Minibinder variants against a Flavobacterium lipocalin family protein

Target sequence: MKKIITLFVLVAMSLSFSYCSDDDNDSTAVTEAGIAKKWYYVSYEVNGQTIPYENSDCARDYIKFISGGTFEEYLVMSCDPLVAETVNGTWSLSGNIITLTFEGDDATSATISSLTETTMQATDQWDFDDNGTEETVKINFSTQ

Starting binder: MISIKEVLELLEKIKEEVEKVDGDKKMLEELFEKVVEFFRKIIKEYRSMNRPEKHLILESMREILEILEEKIKQ

Co-folded model of the target and the binder:
């Protein structure tokens, strides 16, 4: 009885993965059209470690790039009561360099090092732990 | 302007204090609102997609607010 149920779950998950593989897996040219989507935070990579992005239980944090050069970032701090922040700004793309200007702040830039229809990776170098040494930091996003 | 390290250390201290806090529901709800107001000020200082340490700050903030939510529900 339990073995049959377990096998059914595994088959159902395999079918789901098969449909996900229909996505375009090629890294394509970095274009405004390819960027102008809602991107959920997935993970970051630093010092040989991949650190998963921890979402709330009720919603996922995202950055949505809008055609025309605006963006909206959505950050959830609490689910009950729902406490979230929407952060707005402008963006532009030059080659594979994306530049973001948050309202009231200076512009920041990162390199889009990988872009597919469903995934995006942004890469930069900075001293993320304030120790005086810059490290390569990668930020992974997904539309799913 | 305080550094990311100083923010994370401050958040850890706040978490320790929130873990110890006791009070009635009204006091805890007022504390929750004050903590949210403070966290919103921090988020305004760290607006950048290319700063992954922002995610550590958000994660710490959520942990703190979850503790307060559980105390309010009790």
């Amino acid at each position: 009885m339990k073995k049959i149920i377990t096998l059914f779950v595994l088959v159902a998950m395999s079918l789901s993965f098969s449909y996900c593989s229909d996505d375009d897996n090629d890294s394509t040219a970095v274009t405004e059209a390819g960027i102008a989507k809602k991107w959920y935070y997935v993970s970051y990579e630093v010092n040989g470690q991949t650190i998963p992005y921890e979402n709330s239980d009720c919603a996922r944090d995202y950055i949505k790039f809008i055609s025309g050069g605006t963006f909206e970032e959505y950050l959830v701090m609490s689910c009950d009561p729902l406490v979230a922040e929407t952060v707005n700004g402008t963006w532009s793309l030059s080659g594979n360099i994306i530049t973001l200007t948050f309202e009231g702040d200076d512009a920041t830039s990162a390199t889009i090092s990988s872009l597919t229809e469903t995934t995006m990776q942004a890469t930069d170098q900075w001293d993320f732990d304030d120790n005086g040494t810059e490290e390569t930091v990668k930020i992974n996003f997904s539309t799913q | 302007m305080i550094s990311i390290k100083e923010v994370l250390e401050l958040l850890e201290k706040i978490k320790e204090e929130v873990e110890k806090v006791d009070g009635d529901k009204k006091m805890l709800e007022e504390l929750f609102e004050k903590v949210v107001e403070f966290f919103r000020k921090i988020i305004k200082e760290y607006r950048s997609m290319n700063r992954p340490e922002k995610h550590l700050i958000l994660e710490s903030m959520r942990e703190i607010l979850e503790i307060l939510e559980e105390k309010i529900k009790q």

The site on this lipocalin family protein ran across strands bearing Y44, L75, M77, V83, E85 and W126, bordered by loops rich in acidic residues. The 74-residue binder faced it with helices 2 and 3 and their connecting loop. Structures and outcomes alike came from comparing computed complexes, and nothing was measured. Each variant was made from the best binder so far, called the parent, and judged against it.

With I4A+R62L in the sequence, predicted affinity was lower. In helix 3, R62 had hydrogen-bonded to the backbone of target E54 and V76 and formed a salt bridge with target D61, which a leucine side chain cannot do. The backbone of I4, in helix 1, had bonded to target D130. The variant could not be placed reliably, so its contacts were unknown.

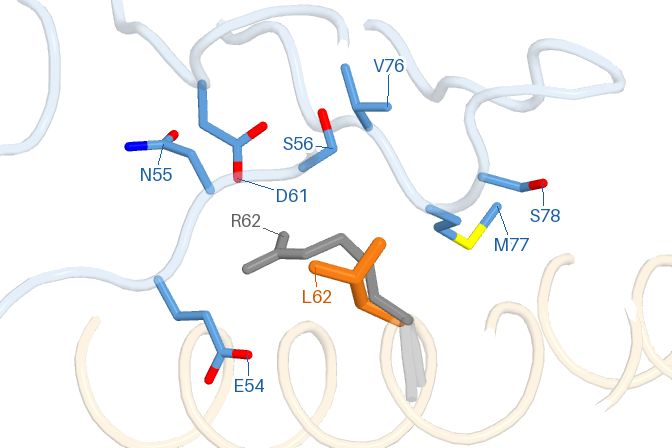
R62L near target E54, D61 and V76, with the old side chain gray, the new one orange and target residues blue. In every panel, a dashed line is a polar contact in that particular model; the text counts only contacts that most of the models share.

Logged K44N+R62L: predicted affinity worsened greatly. K44, in helix 2, had only grazed target D105, and again no dependable pose emerged. Losing R62 was the likely common cause, although it was never replaced alone.

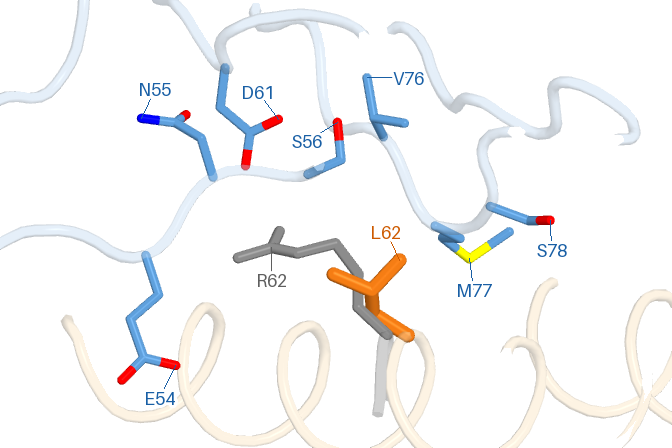
R62L beside target S56, D61 and M77.

Carrying L58Y+L65I, the binder was severely impaired in modelled binding. These helix 3 leucines had rested on the target's strands, L58 on L75, and L65 on M77 and S78. A bulky tyrosine or a beta-branched isoleucine may have fitted poorly, but the pose was too uncertain to tell.

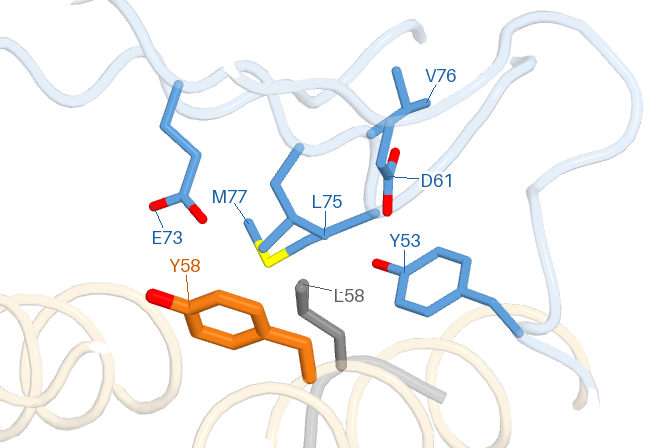
L58Y near target Y53, E73, L75 and M77.

Once E53K+E69I was in place, predicted affinity was higher, and this variant became the parent. Early in helix 3, E53 had simply lain against target F128. K53 packed against target W126 and F128, bonded to the F128 backbone and formed a salt bridge with D130. Farther along, I69 met target P81, whereas E69 had sat against target D80. Removing two negative charges probably suited these acidic loops, though the substitutions were not separated.

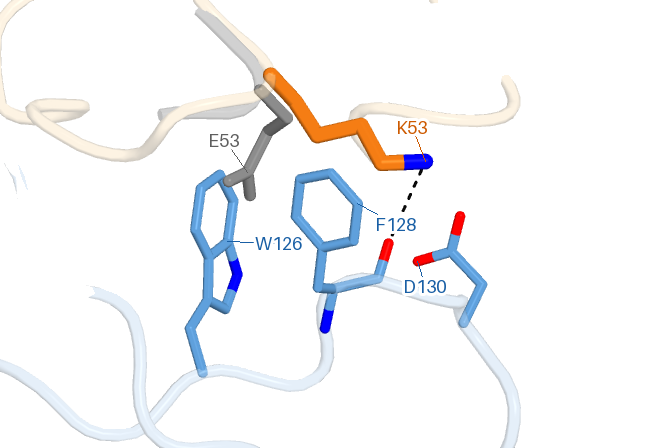
E53K with target W126, F128 and D130.

R47K+S48M maintained roughly the parent's predicted affinity. In the connecting loop, R47 had bonded to the backbone of target E103, and S48 to target D105. Both bonds went, leaving K47 against target F102 and M48 just brushing it. New hydrogen bonds from binder N50 and K54 may have compensated. The parent was kept.

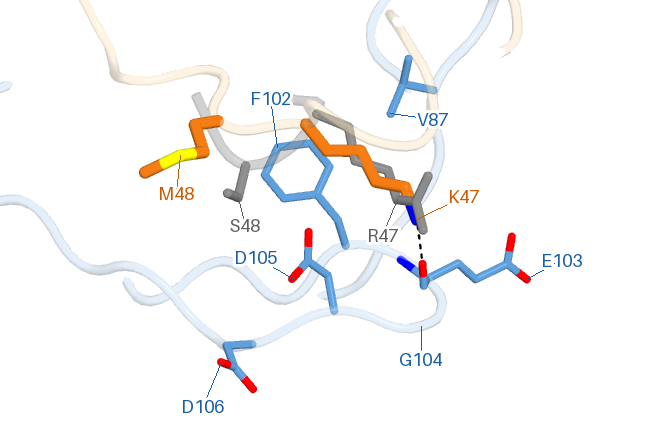
R47K+S48M beside target F102, E103 and D105.

With K53D, the binder was essentially unchanged in predicted binding, and the substitution was not retained. Aspartate gave up the salt bridge to target D130 and scarcely reached target W126 and F128. The contacts did not explain why this cost so little.

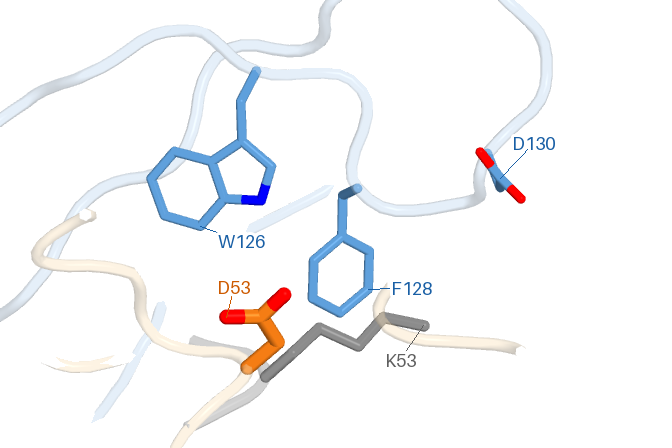
K53D near target W126, F128 and D130.

Once N50D was introduced, expected affinity rose, giving a new parent. In the connecting loop, N50 had only skimmed target I139, whereas D50 lay against target W126 and hydrogen-bonded to it. A carboxylate is a good acceptor for the indole NH of tryptophan, which may explain the gain. Binder K53 also picked up a bond to the backbone of target D127.

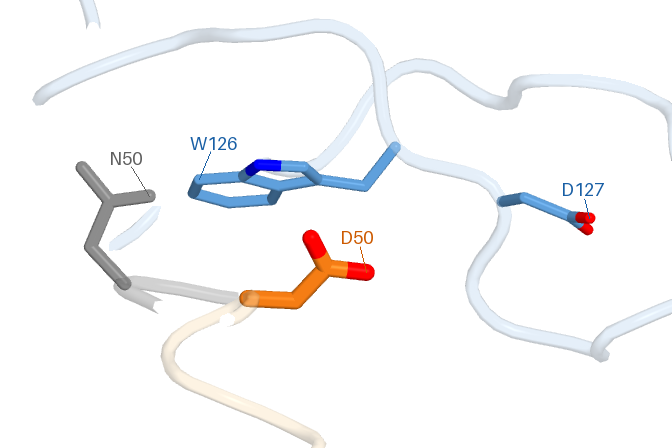
N50D with target W126 and D127, the old binder overlaid on the new pose.

Logged R40D+I43V: computed affinity worsened. In helix 2, R40 had formed a salt bridge with target E85 and bonded to the backbone of target A84. D40 instead set a negative charge beside that glutamate, while the shorter V43 no longer reached target M77. Repulsion and reduced packing could both have contributed.

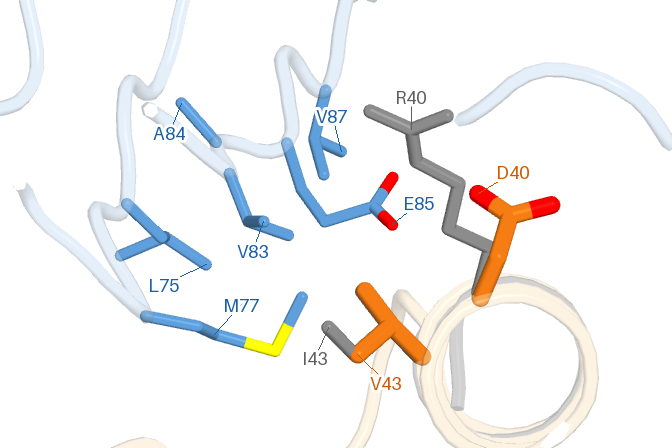
R40D+I43V facing target M77, A84 and E85.

Carrying S48G+D50N, the binder was about level in predicted binding, so the parent stayed. Position 50 let go of target W126, but the loop found other partners. The G48 backbone bonded to target Y41 and E73, N50 bonded to target S109 and D124, and M49 settled against target F65, L100 and F141. Glycine's flexibility may have allowed an arrangement that offset the loss of D50.

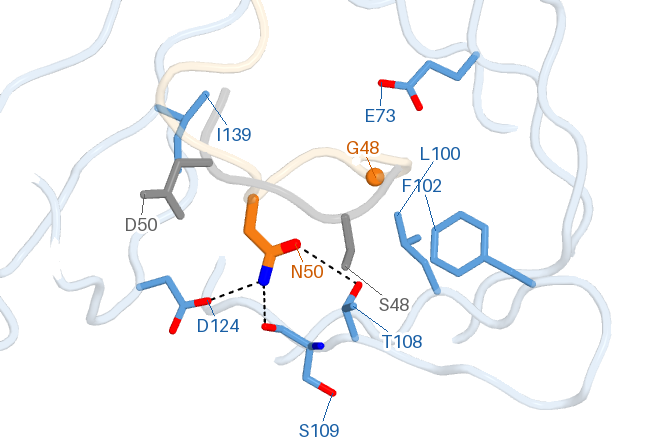
S48G+D50N near target E73, S109 and D124, the old binder overlaid on the new pose.

With K53D placed in the parent that now held D50, predicted affinity was lower. The links to target D127, F128 and D130 disappeared, D53 rested on target W126, and the binder shifted. The same substitution had been tolerated alongside N50, which suggested that two nearby aspartates were too much negative charge for this acidic edge.

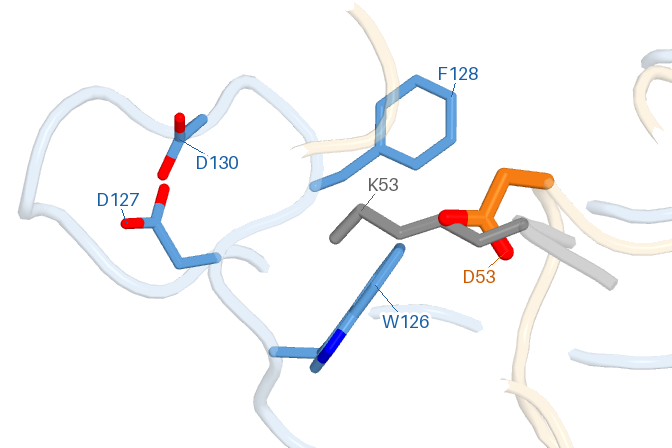
K53D beside target W126, D127, F128 and D130.

H55L+L58I left modelled affinity about the same and was not carried forward. In helix 3, H55 had lain against target Y44 and Y53; L55 kept the latter and added target Y41 and I139. I58 held target L75 but lost M77. Similarly sized hydrophobic side chains appeared to be acceptable here, at least together.

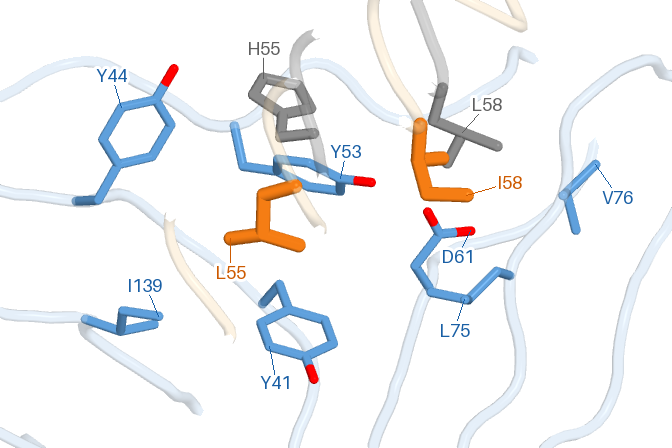
H55L+L58I among target Y41, Y44, Y53, L75 and I139.

Carrying L8M+R51P, the binder was improved in predicted binding and became the parent. At the start of helix 3, R51 had formed a salt bridge with target E73 and touched target Y41, F102 and I139. P51 packed against target W126 and I139, with a backbone hydrogen bond to target Y44. Proline suits a helix's first turn and may have steadied it against this hydrophobic patch. Position 8, in helix 1, had no lasting target contact either way, though an indirect effect remained possible.

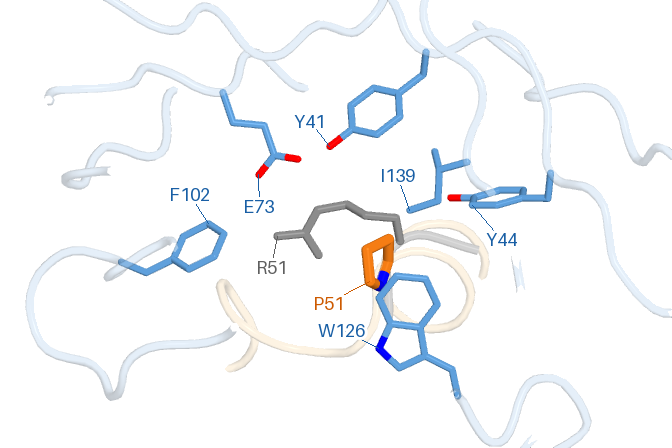
R51P with target Y44, E73, W126 and I139.

Once P51W+L58W was in the sequence, predicted affinity was much lower. W51 reached into a hydrophobic cluster including target I63, F65, L100 and F141, and W58 touched target V87 as well as L75. However, the binder moved, and its loop lost contacts with target F102 and G104. The large rings probably gained their packing by displacing the rest of the interface.

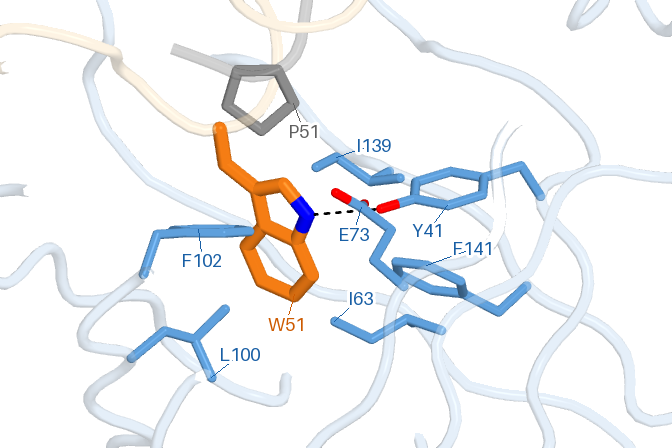
P51W among target Y41, I63, L100 and F141.

Logged R40F+L58M: expected affinity worsened sharply. F40 spread over target M77, V83, A84 and E85 but could supply neither the arginine's salt bridge nor its hydrogen bond. M58 kept target L75 and added M77. Together with the earlier D40 variant, this pointed to the polar contacts of R40 as important, although neither variant isolated that position.

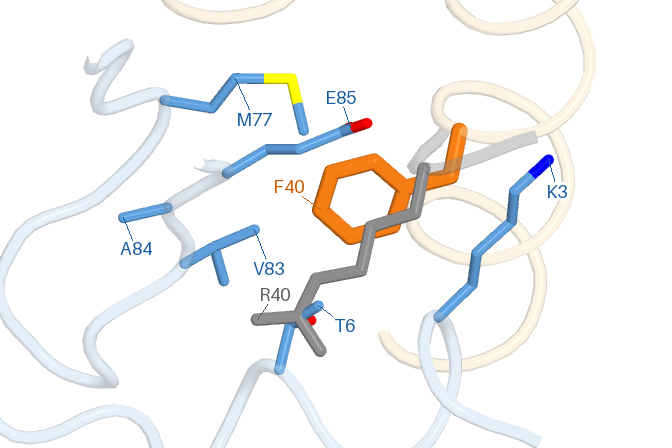
R40F beside target M77, V83, A84 and E85.

With I2M+E59I, the binder was improved in modelled binding and replaced the parent. In helix 3, E59 had placed its negative charge near target E54, and I59 packed against that residue without the charge. Relief of repulsion was a plausible reason. Position 2 made no persistent target contact before or after, but its share could not be separated.

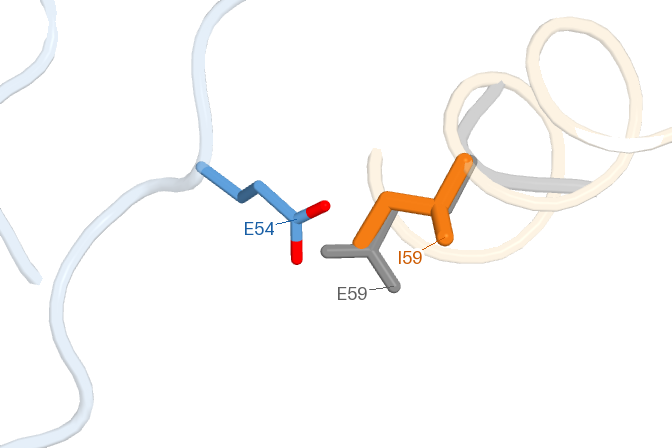
E59I next to target E54.

After F32E+L65E, predicted affinity fell. F32, in helix 2, had covered target P81 and V83, whereas E32 found no stable partner. Position 65 traded target M77 for S78, and binder I69 lost target P81. Charged side chains seemed a poor match for this nonpolar patch.

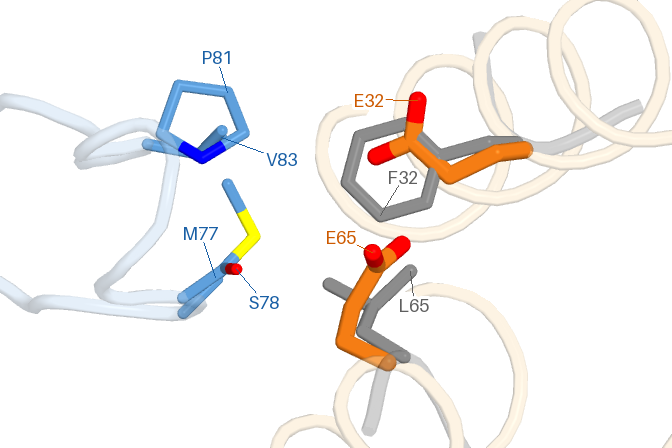
F32E+L65E near target M77, S78, P81 and V83.

Logged S48K+M49H: computed affinity worsened. K48 exchanged the serine's hydrogen bond to target D105 for a salt bridge with target D106. H49 made only glancing contact with target W126, while binder D50 lost its hydrogen bond to that tryptophan and binder P52 lost its packing there. That disturbance may have outweighed the new charge pair.

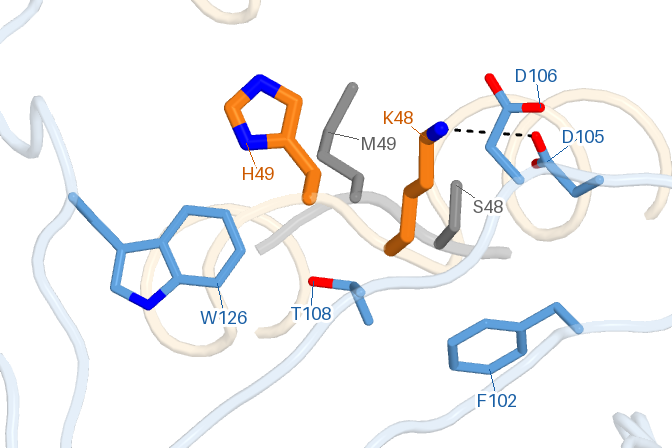
S48K+M49H with target F102, D105, D106 and W126.

The best design overall carried I2M+L8M+N50D+R51P+E53K+E59I+E69I. It was predicted to bind far better than the starting binder, with a confidently modelled interface.

Final binder: MMSIKEVMELLEKIKEEVEKVDGDKKMLEELFEKVVEFFRKIIKEYRSMDPPKKHLILISMREILEILIEKIKQ

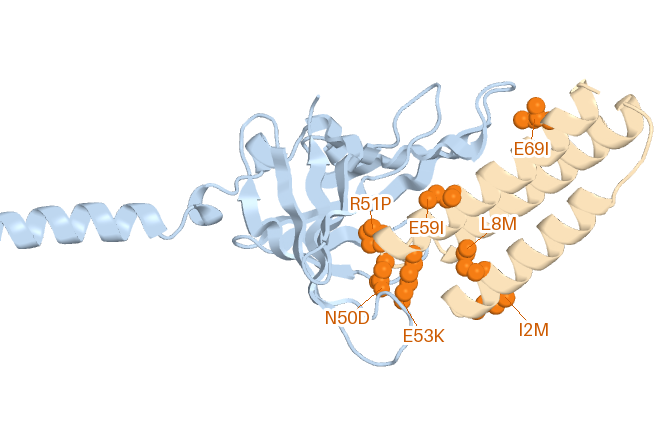
The final complex, with the target pale blue, the binder pale orange and side chains that differ from the start as orange spheres.

For this target, the predictions favored hydrophobic packing edged with positive charge. Arginine was preferred at binder position 40, facing target E85, and at 62, facing target D61, with each also bonding to the target backbone, although the evidence came from paired substitutions. Binder K53 and K54 paired with target D130 and E73. Binder F32, V36, I43, L58, L65 and I69 supplied nonpolar cover for target L75, M77, P81 and V83. Around target W126, the favored arrangement was a hydrogen-bonding aspartate at binder position 50 followed by a compact proline, and beside target E54 it was an uncharged isoleucine at 59.

The predictions disfavored variants that removed either key arginine, put acids at 32 and 65, combined aspartates at 50 and 53, or placed bulky aromatics at 51 or 58. Extra contacts tended not to help when they came at the expense of the existing hydrogen bonds and salt bridges.